The binder covered a largely nonpolar, mostly helical surface of its target, a phage protein from bacteria. Acidic and amide side chains bordered this patch, and the covered area extended onto the target's N-terminal segment and neighbouring loops.

Target sequence: MAVNQKAVKVLNKILDAGFTDEKAIAAMTMDDILAMQGITVADISLINDLQKSIKANKVISFLGGDANE

Starting design, a 93-residue minibinder: SEEEEKEKRKREIKGLLKVQKRIFPGFWKKVRKRILGASSPEQHARAVEIIKELAKKDPLGEIVLMVQRILLKLFKLSPEDFLRLATEALRAQ

Co-folded model of the target and the binder:
């Protein structure tokens, strides 16, 4: 199992943009996402997956953590 | 309950730190030696800063810094809890 470096990097871009709460990240609109500095198409897909992971309470698994024991 | 969710999240965070240990074993051995014995909030904060300093010297340290930042800023992990979970992950062989 490996750390999802792309997910970690995009989450750091979200923190740089000032979104430091899981609920705030889950509520980001496409406008919020597109306004981020240095955002790519691949980042947008990862952010959408991250938002789904937050709503499912699986953020650590999204980052590559061990979800099973 | 809220307490059960917090403990589940701490277990998941420890798992993420174990993955980092497998990727960067030499780095985390240096960190462990430098932070053992931190017992006060000031010593915990200093230990977190030591991790940042060591990571800046390592080519792979950027990911270490990014994960640490996420845990402290997004998951609101205290320096004490971060160091405890990291220490537990380092001991898991």
């Amino acid at each position: 199992m490996a750390v999802n470096q792309k997910a970690v990097k995009v989450l750091n871009k979200i923190l740089d943009a000032g979104f430091t709460d899981e609920k705030a990240i889950a509520a980001m609109t496409m406008d919020d996402i597109l306004a981020m500095q240095g955002i790519t198409v691949a980042d947008i897909s990862l952010i959408n997956d991250l938002q789904k992971s937050i709503k499912a309470n699986k953020v650590i698994s999204f980052l590559g953590g061990d979800a099973n024991e | 309950s809220e307490e059960e969710e917090k403990e589940k999240r701490k277990r998941e965070i420890k798992g993420l730190l174990k993955v980092q240990k497998r990727i960067f074993p030499g780095f985390w051995k240096k960190v462990r030696k430098r932070i053992l014995g931190a017992s006060s909030p000031e010593q915990h904060a200093r230990a977190v800063e030591i991790i940042k300093e060591l990571a800046k010297k390592d080519p792979l340290g950027e990911i270490v810094l990014m994960v640490q930042r996420i845990l402290l800023k997004l998951f609101k992990l205290s320096p004490e809890d971060f160091l405890r979970l990291a220490t537990e992950a380092l001991r898991a062989q």

All structures and outcomes described here were computed predictions, and none was measured in an experiment.

In the starting design, binder helix 4 laid I63, M66, V67, R69, I70, L74 and F75 across a surface that included target V8, L11, N12, I25, V59 and I60. Binder helix 1 ran from target E22, N57 and I60 to the target's N terminus. Each trial made one replacement in the parent, meaning the highest-ranked design up to that point. Residues belong to the binder unless marked as the target's.

Trial 1 made I23Q in helix 1, where the isoleucine had only grazed target V3. The replacement was predicted to boost binding greatly. Q23 rested against target A2 and V3 and formed a hydrogen bond with the backbone of the latter. Its amide probably satisfied an exposed backbone group that a hydrocarbon side chain could not. This variant became the parent.

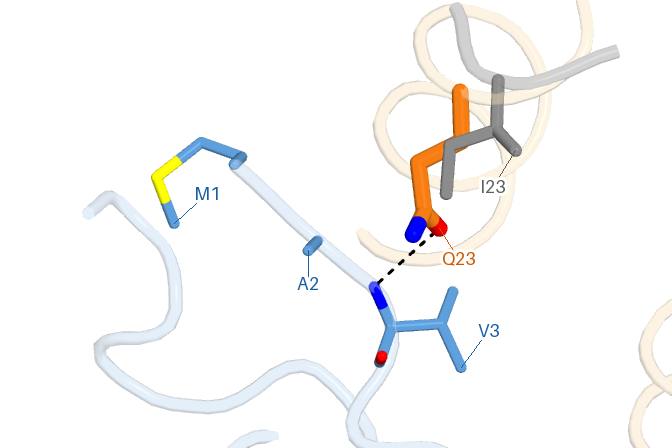
I23Q, with the old side chain in gray, the new one in orange and target M1, A2 and V3 in blue. These views use one predicted model apiece and draw its polar contacts as dashes; the discussion ignores those that don't recur across predictions.

Trial 2 introduced L74V in helix 4, at a leucine nestled among target L11, D21, E22 and I25. The variant ranked far lower than the parent, and its placement on the target was uncertain. Valine is shorter and less suited to helices, so it may have underfilled this pocket or unsettled helix 4.

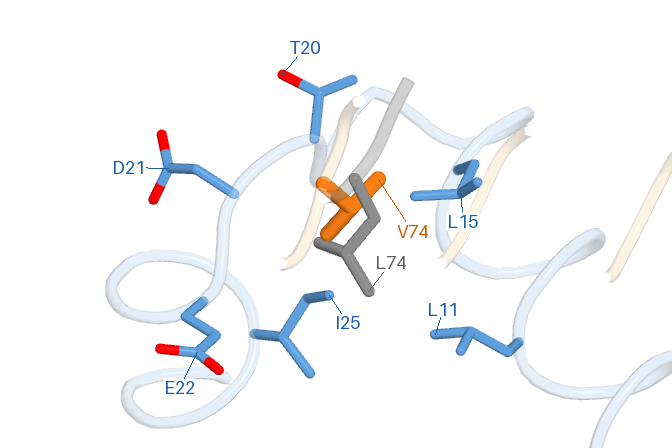
L74V beside target L11, D21, E22 and I25.

In trial 3, R22V replaced a helix 1 arginine that had no persistent contact with the target. The ranking was essentially unchanged, and the parent was kept. Valine did not engage the target either, which suggested that this side chain contributed little to the interface.

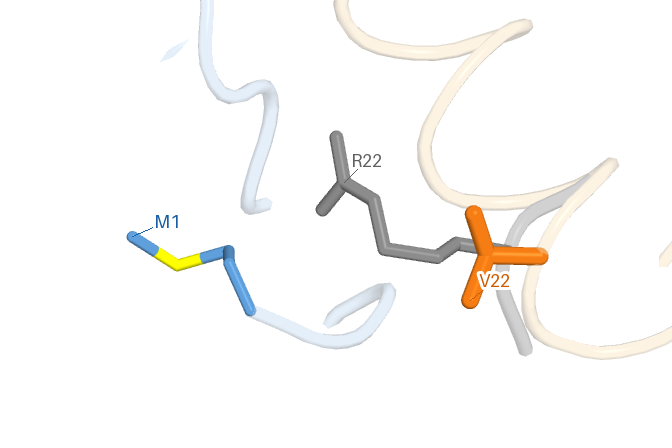
R22V with target M1.

Trial 4 tested L83G in helix 5, where the leucine made no lasting contact with the target. This was predicted to diminish binding severely, and no reliable complex was obtained. Interface contacts did not explain the loss, but glycine may have weakened the helix or the binder's internal packing.

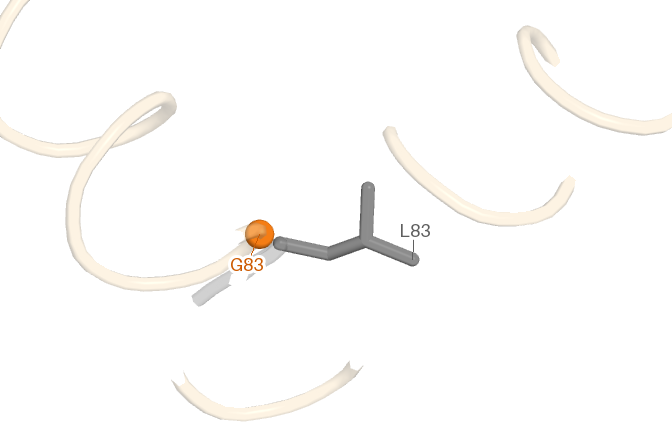
L83G, with no target residue near enough to be drawn.

Trial 5 made K76G in the loop after helix 4, whose lysine was hydrogen-bonded to the backbone of target T20. The modelled interface deteriorated sharply. G76 had no stable partner on the target, and R9 also lost its contacts with target E22, N57 and I60. A more flexible, untethered loop may have loosened this whole end of the interface.

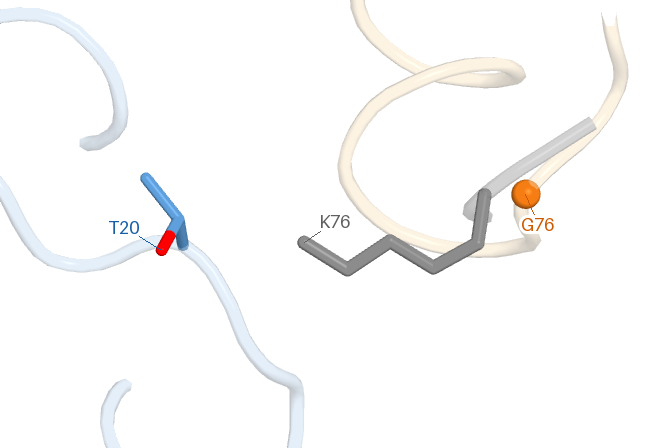
K76G next to target T20.

In trial 6, K73Q changed a helix 4 lysine that lightly brushed target T20. Predicted binding stayed about the same, and the replacement was not carried forward. Q73 made only marginal contact with target L15 and T20, so a positive charge appeared dispensable here.

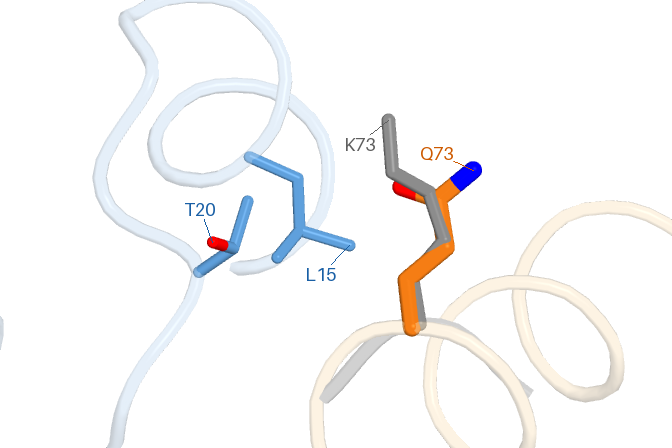
K73Q with target L15 and T20.

Trial 7 introduced R69K in helix 4. The arginine had hydrogen-bonded to the side chain and backbone of target N12, leaned on target L15 and formed a salt bridge with target D16. The variant ranked about level with the parent, which was retained. K69 kept only the salt bridge, implying that the hydrogen bonds to target N12 were not essential.

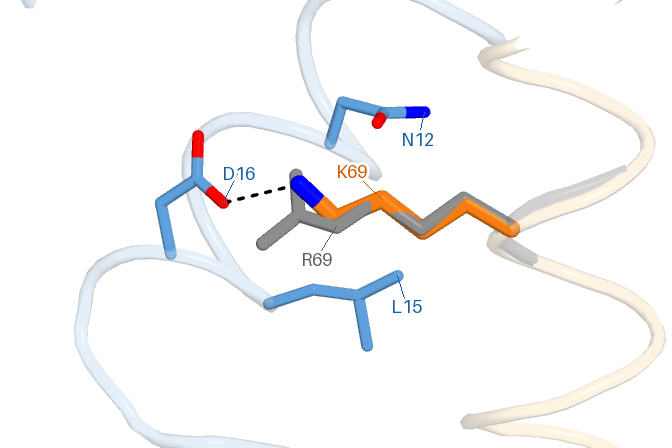
R69K alongside target N12, L15 and D16.

Trial 8 made R69H at the same arginine, the partner of target N12, L15 and D16. The modelled interface neither improved nor deteriorated appreciably, and the parent stayed. H69 lay against target L15 without the salt bridge or hydrogen bonds, while I70 and L74 gained contact with that same leucine. The added packing may have offset the lost polar interactions.

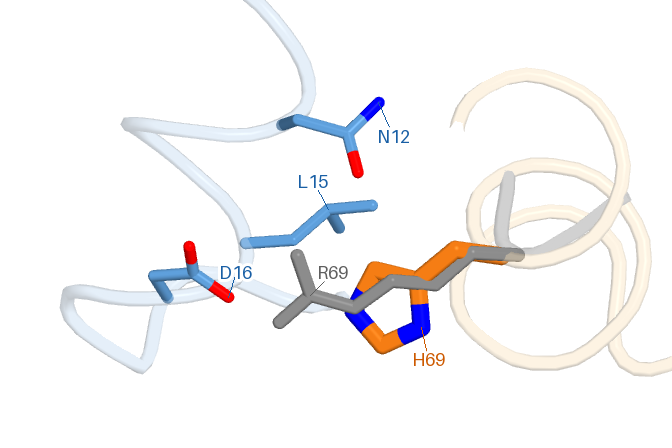
R69H with target N12, L15 and D16.

In trial 9, R9K altered a helix 1 arginine that formed a salt bridge with target E22, hydrogen-bonded to target N57 and rested on target I60. The variant ranked lower. K9 retained only a faint contact with target N57. Charge alone seemed insufficient, probably because lysine lacks the reach and the spread of hydrogen-bond donors that let arginine engage both polar partners.

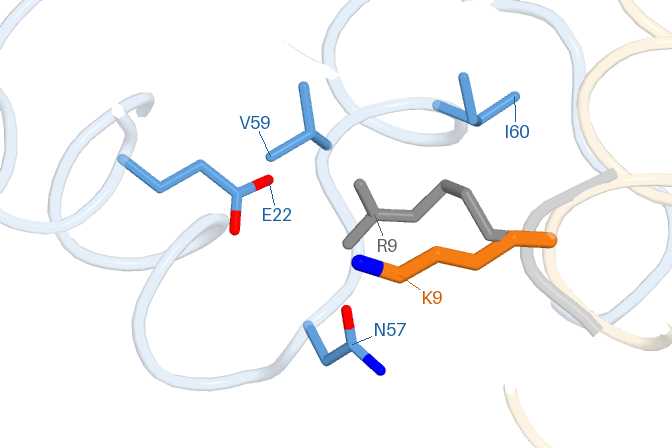
R9K near target E22, N57 and I60.

Trial 10 tested I13W in helix 1, where the parent's isoleucine only skimmed target I60. The replacement was predicted to diminish binding greatly. W13 packed against target I60, and R9 lost its own contact with that residue. These shifts did not fully explain the drop, although the bulky indole may have crowded its neighbours.

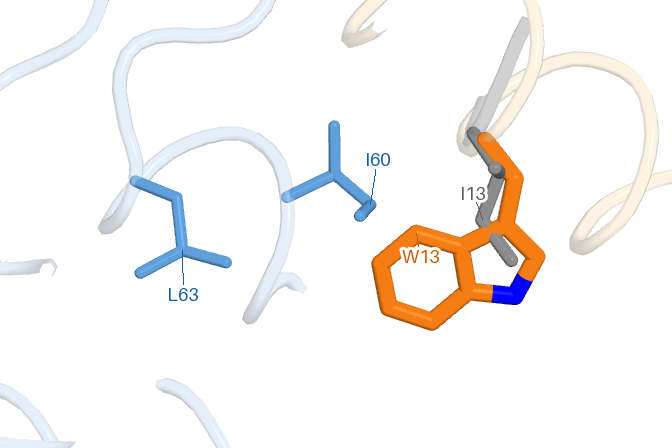
I13W beside target I60 and L63.

Trial 11 made F75K in helix 4, whose phenyl ring sat against target E22, V59, I60 and L63. The variant ranked far lower, and no well-defined binding mode emerged. Despite the nearby glutamate, this site was mostly nonpolar, and burying a charge in place of the ring was probably costly.

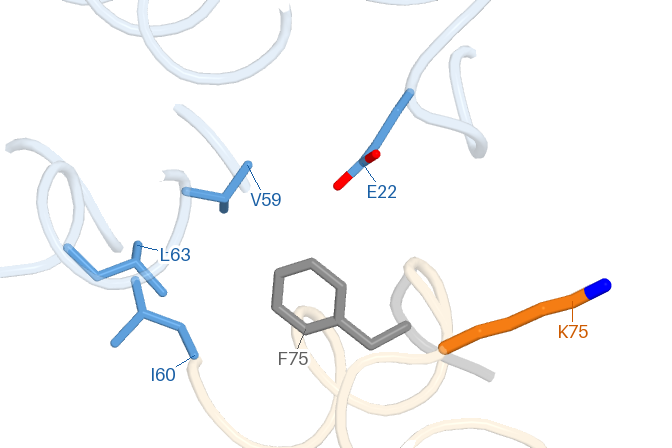
F75K among target E22, V59, I60 and L63.

In trial 12, F75H substituted another ring for the phenylalanine that contacted target E22, V59, I60 and L63. The modelled interface deteriorated severely, leaving the binder's position unresolved. Histidine is smaller and more polar, so the site appeared to need hydrophobic bulk beyond an aromatic shape.

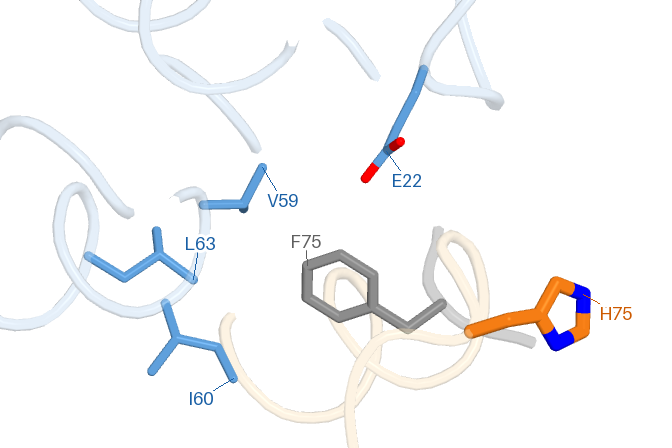
F75H with target E22, V59, I60 and L63.

Trial 13 introduced L74T at the leucine held by target L11, D21, E22 and I25. This was predicted to diminish binding sharply, and the complex could not be modelled with confidence. Threonine shares valine's short, β-branched shape and adds a hydroxyl. Together, the two results suggested that leucine's length and shape mattered here.

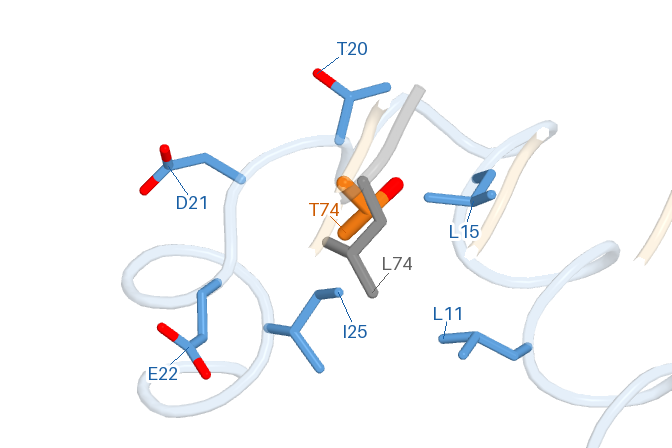
L74T near target L11, D21, E22 and I25.

Trial 14 made R69D, reversing the charge of the residue that met target N12, L15 and D16. The variant ranked far lower and had no dependable placement. Aspartate was probably repelled by target D16 and too short to cover target L15, so it offered neither of the contacts that lysine and histidine had kept.

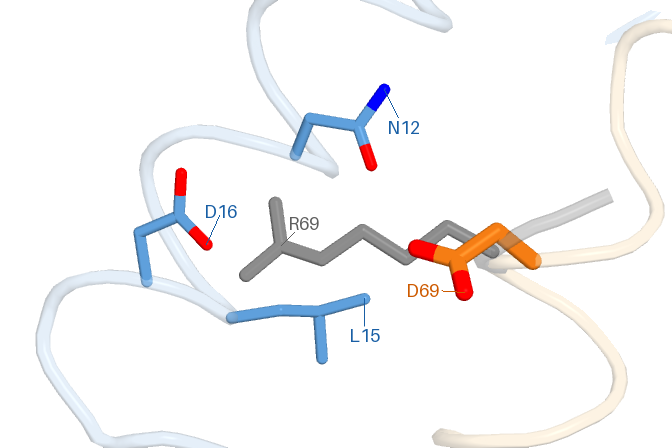
R69D beside target N12, L15 and D16.

In trial 15, K73G removed the helix 4 side chain that just reached target T20. The modelled interface deteriorated greatly, with no clear bound arrangement. Because glutamine had been tolerated, the likelier cause was glycine destabilizing the helix immediately beside L74 and F75, rather than the loss of charge.

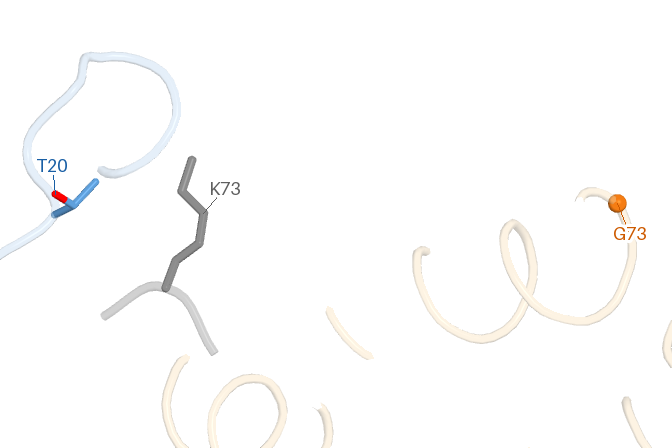
K73G superimposed on the parent's pose, with target T20.

Trial 16 tested Q23L at the glutamine that lay against target A2 and V3 and hydrogen-bonded to the target backbone. The variant ranked far lower. L23 made only glancing contact with both residues, and the hydrogen bond was gone. As isoleucine had also ranked far below glutamine, the amide appeared to be the useful feature.

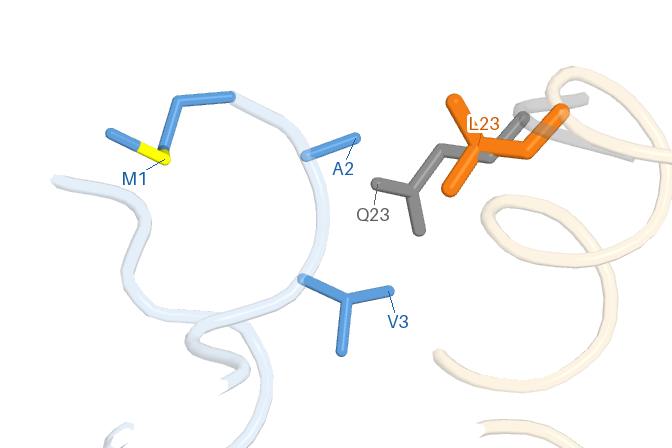
Q23L with target M1, A2 and V3.

Trial 17 introduced R69I at the arginine spanning target N12, L15 and D16. The replacement was predicted to diminish binding severely, and the binder could not be positioned reliably. Unlike arginine, lysine and histidine, isoleucine offers no polar group to this edge of the site, and its β-branch may also have fitted poorly.

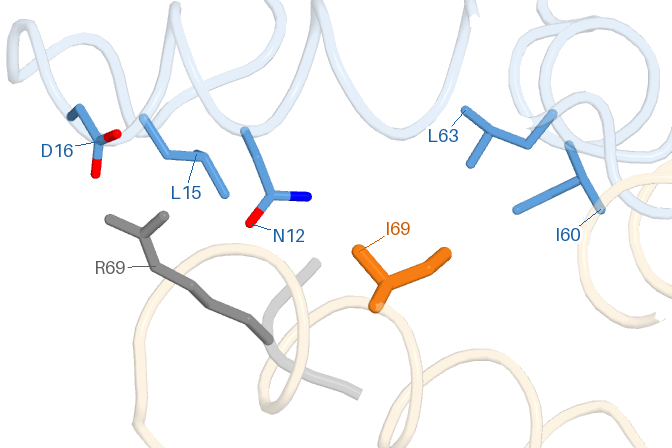
R69I superimposed on the parent's pose, with target N12, L15, D16, I60 and L63.

In trial 18, L60V shortened a helix 4 residue that had no sustained contact with the target. The variant ranked higher and became the parent. V60 did not engage the target either, and V19 and I63 lost contact with target V3. The contacts did not explain the gain, which may have come from altered packing within the binder.

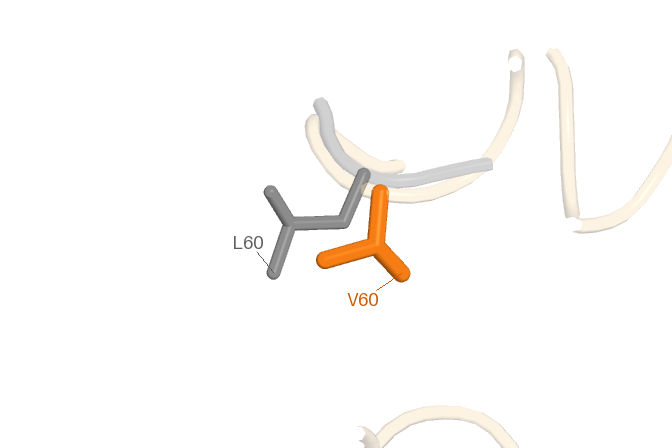
L60V, with no target residue close enough to appear.

The best design overall carried I23Q+L60V and ranked far higher than the starting design.

Final sequence: SEEEEKEKRKREIKGLLKVQKRQFPGFWKKVRKRILGASSPEQHARAVEIIKELAKKDPVGEIVLMVQRILLKLFKLSPEDFLRLATEALRAQ

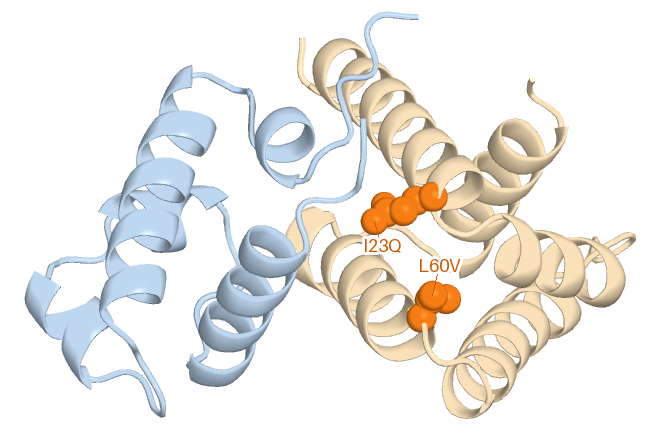
The final complex, with the target in pale blue, the binder in pale orange and the side chains changed by I23Q+L60V as orange spheres.

The predictions favored a hydrophobic centre on helix 4, with leucine at position 74 against target L11 and I25 and phenylalanine at 75 against target V59 and I60. I63, M66, V67 and I70 continued this face around target V8, although they were not varied. At the edges, the predictions favored arginine at 9, bridging target E22 and N57, glutamine at 23, bonding to the backbone of target V3, and lysine over glycine at 76, reaching the backbone of target T20. Position 69 accepted arginine, lysine or histidine near target L15 and D16. Position 73 accepted lysine or glutamine, position 22 accepted arginine or valine, and valine was preferred to leucine at 60. The predictions disfavored short β-branched residues at 74, lysine or histidine at 75, aliphatic residues at 23, lysine at 9, aspartate or isoleucine at 69, and tryptophan at 13. They also disfavored glycine at 73 and 83, even though the original side chains there had little or no contact with the target.